# A two-helix minibinder for a phasin domain

A lone tryptophan, the only one in the target sequence, sits beside a tyrosine at one edge of a long, mostly helical binding site. The target is a phasin domain-containing protein from Hyphomicrobiales, and the binder is a 92-residue minibinder that meets it with two helices.

Target sequence: MSTEDKVEAAPDLQQQQLDALNQANKQQLEALSQQRELAMESAKYWDTMAKQAAAGLPEGQAAALPPRVSSTVLTEAHFTYLESVLKAQVDFIRTLVTSGDK

Starting binder: SKKELIKQLKQRIKEHKIHIRFLKGINKLYKEYIKFLKAEKKKAKKDKKKRKELKKKIEKVKKRIRELKEFIKLTEAKKEFFKSLLKKVEKS

Folding the sequences together gives this model.
Amino acid sequence: MSTEDKVEAAPDLQQQQLDALNQANKQQLEALSQQRELAMESAKYWDTMAKQAAAGLPEGQAAALPPRVSSTVLTEAHFTYLESVLKAQVDFIRTLVTSGDK
Amino acid sequence: SKKELIKQLKQRIKEHKIHIRFLKGINKLYKEYIKFLKAEKKKAKKDKKKRKELKKKIEKVKKRIRELKEFIKLTEAKKEFFKSLLKKVEKS
């Protein structure tokens, strides 16, 4: 007869929590955007200093160093990953309402 | 399903841990950049224009560090929320 009696428990509380999470996600996307430029600048500086330090080593010691991965490349990849993660969290938060209904 | 929801929540918690680790790494980059900028400022004692530019850059990086600390706090709070939700789902 009625199958919705489980669905009506505390829907306003769930919505408030989901709204707060979505606001946090939007806030973090903006903060990530604001962080990107100077973080990339700092990573470029770090790459420059690592290059200069390697150039100052005796030739045999410099050749023994493993190939290094650019801090700039790694930092850019992490920003791209985090942007996609935050966007996916918006979608996941939306499904929390529907999974609670199930 | 309950099992799929548990899997999704565990994945979200893992993502937050990775996120926090990255943000702490950026904080390290900023702190090293500030050390460099302060050293350059000391070298430029005779150049008022360069010292002023370096001072502005240092303050900008310090502002980003403060913003980053709030970013980390928010990410930790979100992680704890998902951990709490996971416990509720496992209990039901």

All structures and outcomes here are computed, and each effect comes from comparing predicted complexes, with nothing measured. Every variant makes its replacements in the running best binder, which stays in place unless beaten.

## Helix 1 against target Y45 and F92

F36E changes a helix 1 phenylalanine that rests against target Y45. Predicted binding drops. The glutamate still touches Y45 and adds a hydrogen bond to it, but this probably does not make up for losing the contact between aromatic rings.

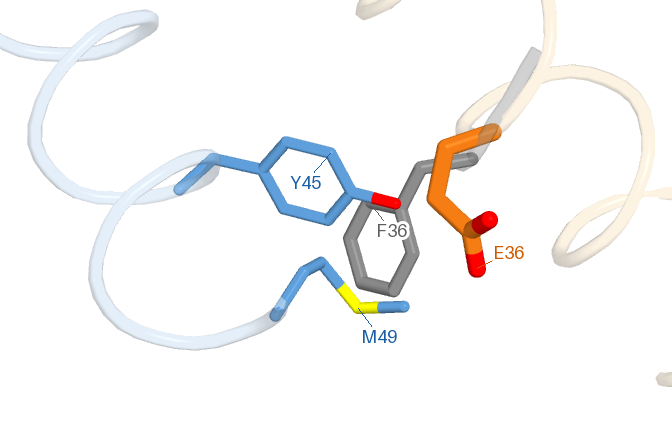
F36E beside target Y45 and M49, with the old side chain gray, the new one orange and target residues blue. The close-ups each come from a single predicted structure, whose polar contacts are dashed; the text counts only contacts that most of the models share.

L9Y replaces a leucine near the start of helix 1 that lies against target F92. The modelled L9Y form performs better than the running best and is carried forward. Tyrosine keeps the F92 contact, while binder R12 and E15 both reach target Q89. A broader aromatic face may suit F92 and settle this stretch of helix.

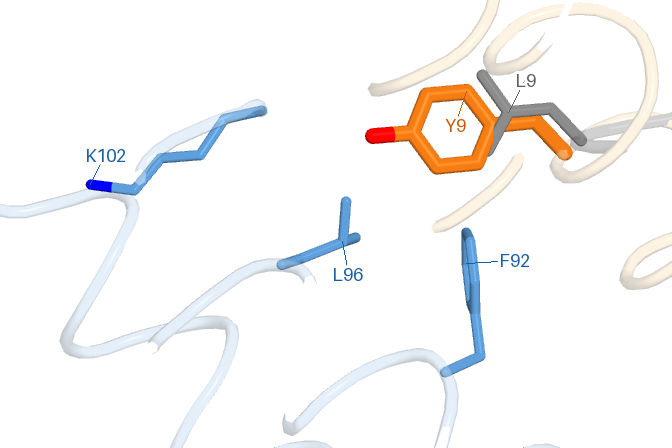
L9Y with target F92, L96 and K102.

## Around target Q28, Q35 and L38

Y30S+K60L alters two neighbors of target L38. Binder Y30 also hydrogen-bonds to target Q35 and leans on Q35 and A39, while K60 lies across the hairpin on helix 2. This variant is predicted to underperform the running best. Serine touches L38 and bonds to target S42 but misses Q35, and L60 makes no lasting contact. Either loss could be responsible.

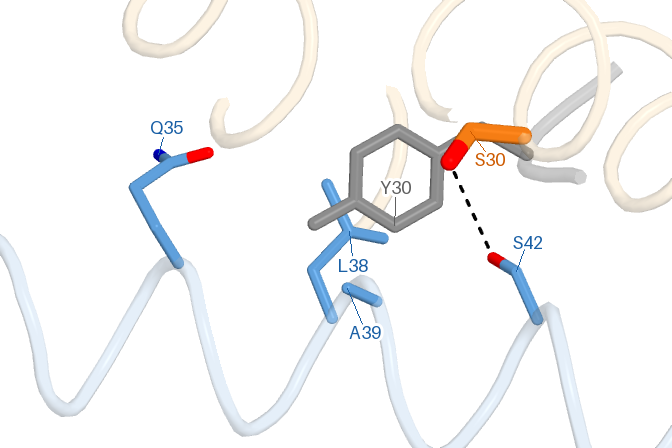
Y30S with target Q35, L38, A39 and S42.

E15H+L74W changes a helix 1 glutamate that meets target V85 and bonds to Q89, and a helix 2 leucine against target A24 and Q28. Computed affinity is lost as a result. Histidine keeps only V85, and tryptophan finds no new partner. Binder F71 and T75 lose their hydrogen bonds to Q28, perhaps because the bulky ring pushes the helix away.

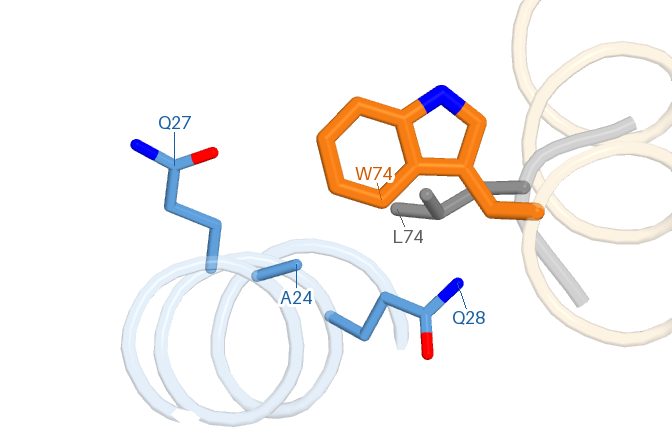
L74W with target A24, Q27 and Q28.

Y33W replaces a helix 1 tyrosine that bonds to target E41 and sits against E41, S42 and Y45. The prediction makes this binder inferior to the running best. Tryptophan retains the packing and adds target L38, but the E41 bond disappears. The tyrosine hydroxyl seems worth more here than extra surface.

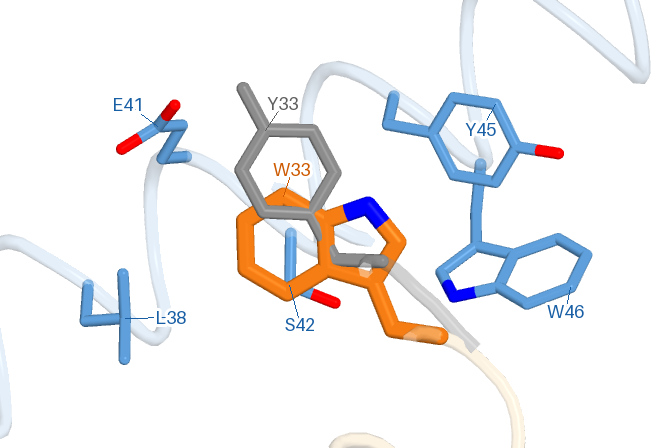
Y33W with target L38, E41, S42, Y45 and W46.

E67Y changes a helix 2 glutamate that hydrogen-bonds to target Q35. Binding drops sharply, per the model. Tyrosine only grazes Q35, binder R64 loses its hold on that residue, and K60 leaves target L38. A large ring probably disrupts the polar network around Q35.

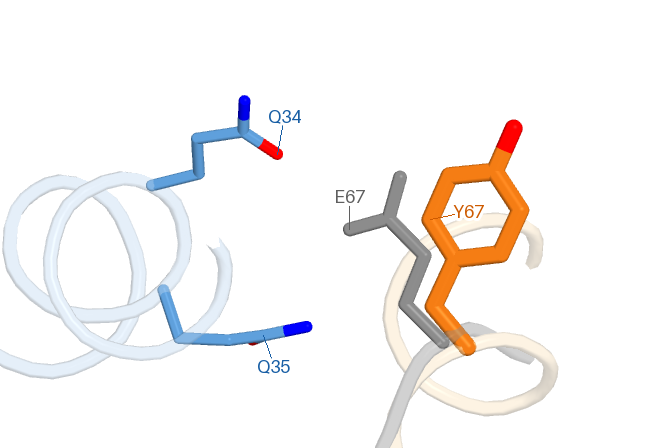
E67Y with target Q34 and Q35.

Y30R+F71Y+F82Y changes three binder aromatics. Y30 spans target Q35, L38 and A39, F71 covers Q28, A31 and L32, and F82 meets L21, F92 and I93. This form is predicted to perform worse than the running best. Arginine preserves the Q35 hydrogen bonds but gives up L38, Y71 keeps its partners, and Y82 loses F92. Reduced hydrophobic packing is a plausible cause, though the replacements cannot be separated.

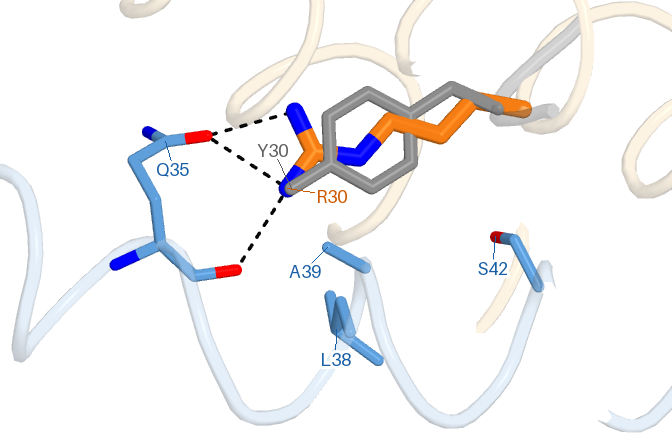
Y30R with target Q35, L38, A39 and S42.

Y30P changes that same tyrosine alone, where it bonds to target Q35 and covers L38 and A39. In the model, this binder falls far short of the running best. Proline touches only L38, and contacts with target L82 and Q89 vanish farther along helix 1. Besides removing the ring and hydroxyl, proline lacks the backbone NH that a helix needs, so it probably distorts the helix.

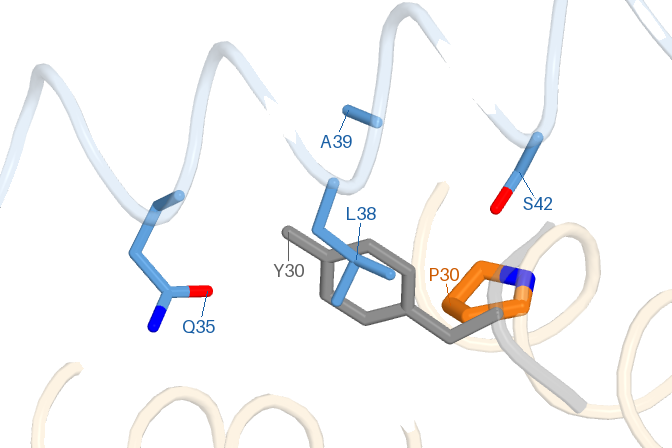
Y30P with target Q35, L38, A39 and S42.

## The flanks of the site and target Q89

L5I+K57Q+L68V changes a helix 1 leucine that brushes target L96 and D101, a helix 2 lysine salt-bridged to target E41, and a helix 2 leucine that skims Q35. Much of the predicted affinity is lost. I5 has no consistent partner, V68 rests on Q35, and Q57 barely reaches L38 and E41. The missing charge pair is a likely contributor, and binder R64 also loses hydrogen bonds nearby.

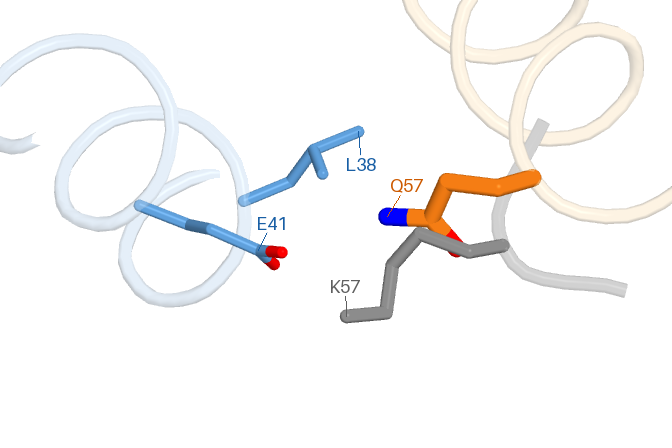
K57Q with target L38 and E41.

L5K+R12F+I34V lies entirely in helix 1. Binder L5 is loosely beside target L96 and D101, R12 lies on Q89 and F92, and I34 has no regular target contact. The combination is expected to make the binder superior, and it becomes the running best. K5 forms a salt bridge and a backbone hydrogen bond with D101, F12 covers Q89 and F92, and V34 stays out of contact. Binder H16 takes over the Q89 bond from E15. Both charge pairing and aromatic packing may help.

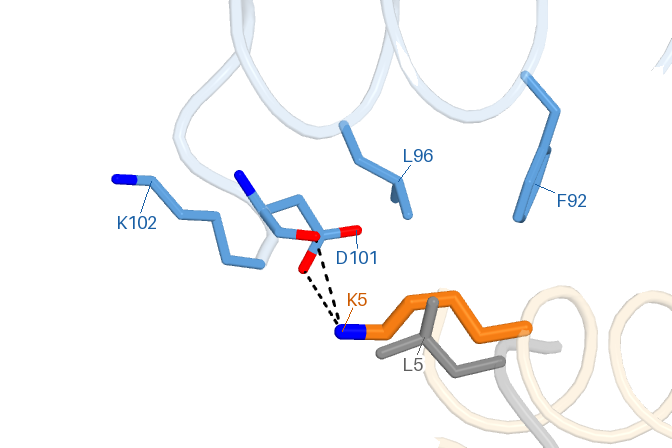
L5K with target F92, L96, D101 and K102.

I18V+L68V+L85Q changes binder I18, which skims target Y81, L68, which rests on target Q35, and L85, which brushes target L18. Modelled binding drops. V18 and V68 only graze the old partners, and Q85 sits loosely by target Q14 and Q17. The distant H16 bond to target Q89 also goes. These small local changes offer no clear explanation.

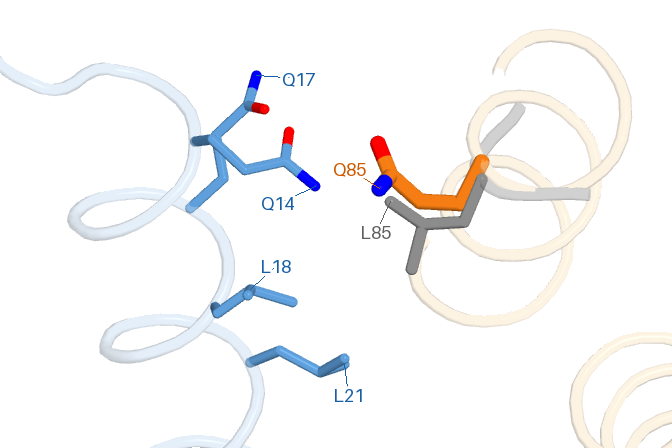
L85Q with target Q14, Q17, L18 and L21.

Q8K+L29I+K78R changes binder Q8 on target F92 and L29 on target S42, A43 and W46. On helix 2, K78 touches target L21 and bonds to N25, Q28 and Q89. This form performs far worse than the running best in the prediction. K8 keeps F92, and R78 keeps its partners and adds target L86, but I29 retains only S42. Isoleucine branches close to the backbone and may be unable to reach W46, although arginine could also crowd its pocket.

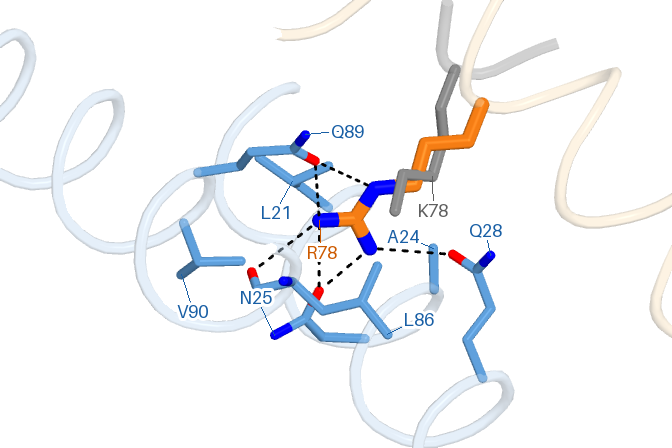
K78R with target L21, A24, N25, Q28, L86, Q89 and V90.

## Target Q35 and the H78 patch

K5L+Y30F+R64K changes three polar contacts. Binder K5 pairs with target D101, Y30 bonds to target Q35 and the A39 backbone, and R64 meets target Q34, Q35 and L38. This binder is computed to underperform the running best by a wide margin. L5 touches only L96, F30 keeps L38 and A39, and K64 keeps only L38. The salt bridge and all of their hydrogen bonds are gone, a loss that probably explains the result collectively.

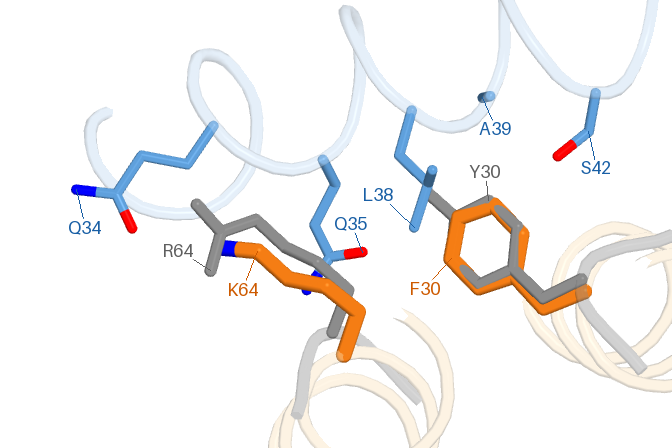
Y30F+R64K with target Q34, Q35, L38, A39 and S42.

F22M+L29D+L74K replaces three hydrophobic binder residues. F22 lies on target T75, H78 and F79, L29 on S42, A43 and W46, and L74 on A24 and Q28. Predicted affinity is lost. Methionine shifts to target H78, Y81 and L82, aspartate keeps only W46, and lysine hardly meets Q28. Charged groups probably fit these packing sites poorly, and the ring's contact with F79 is gone too.

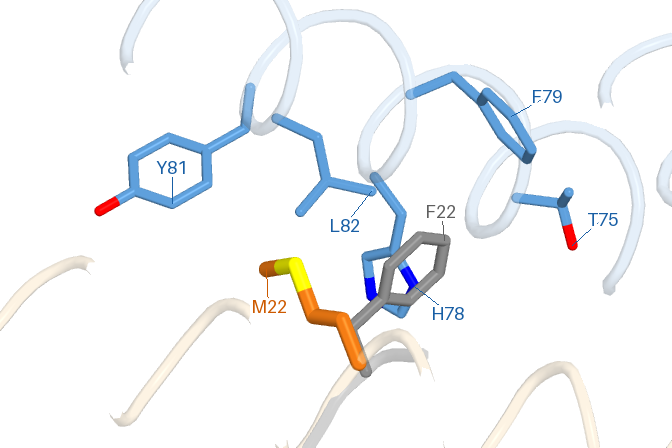
F22M with target T75, H78, F79, Y81 and L82.

F22S+F82V shrinks two binder phenylalanines, F22 against target T75, H78 and F79, and F82 against target L21 and Q89. The model makes this binder far inferior to the running best. Serine reaches only H78, and valine just brushes L21. Small side chains likely leave gaps under both helices.

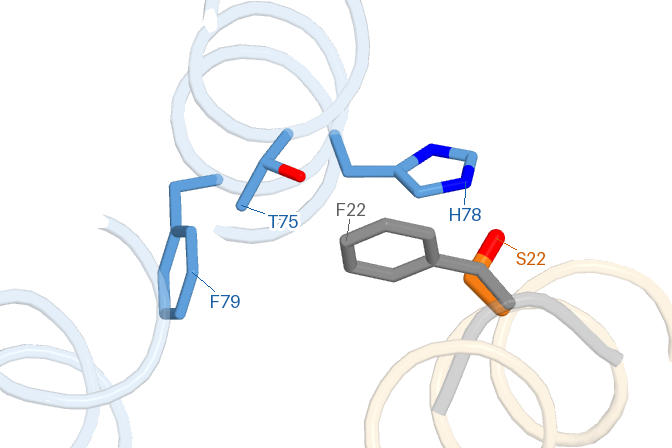
F22S with target T75, H78 and F79.

H19N+F81I changes a helix 1 histidine against target Y81, L82 and V85, and a helix 2 phenylalanine against target Q17 and L21. Binding rises, per the model, and both replacements are kept. Asparagine gives up V85 but adds a hydrogen bond to target H78, while isoleucine retains Q17 and L21. The new bond may help, as may a closer fit of helix 2, where binder L74 gains target Q27 and K78 gains A24.

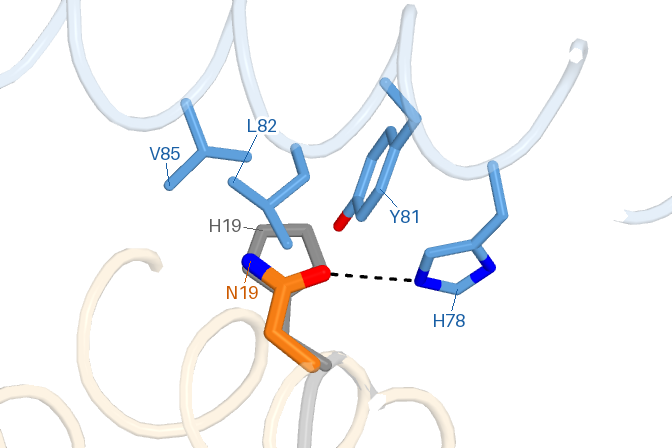
H19N with target H78, Y81, L82 and V85.

## The whole interface

The overall best design is L5K+L9Y+R12F+H19N+I34V+F81I. It is predicted to bind far better than the starting binder, and its interface is modelled with confidence. Only L9Y is tested alone, so the other replacements share credit within their groups.

Final binder: SKKEKIKQYKQFIKEHKINIRFLKGINKLYKEYVKFLKAEKKKAKKDKKKRKELKKKIEKVKKRIRELKEFIKLTEAKKEIFKSLLKKVEKS

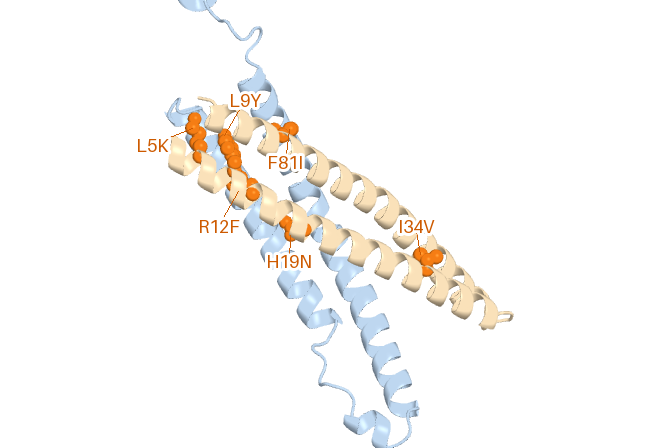
The final complex, with the target pale blue, the binder pale orange and side chains that differ from the start as orange spheres.

The predictions favor aromatic residues at binder 9 and 12 against target F92, with lysine at 5 near D101. Farther along helix 1, they favor asparagine at 19 bonded to target H78, phenylalanine at 22 against F79, leucine at 29 against W46 and phenylalanine at 36 against Y45. Tyrosines at binder 30 and 33 combine packing with hydrogen bonds to target Q35 and E41.

On helix 2, the favored binder keeps K57 paired with target E41, R64 and E67 near Q35, and K78 among N25, Q28 and Q89. Hydrophobic side chains at binder 71, 74, 81 and 82 cover the target helix from Q17 to L32. Many of these preferences rest on combined replacements and remain tentative.

The predictions disfavor proline at binder 30, bulky rings at 67 and 74, small side chains at 22 and 82, and charged ones at 29, 36 and 74. They also argue against trading the hydrogen bonds to target Q35 and E41 for nonpolar contact alone.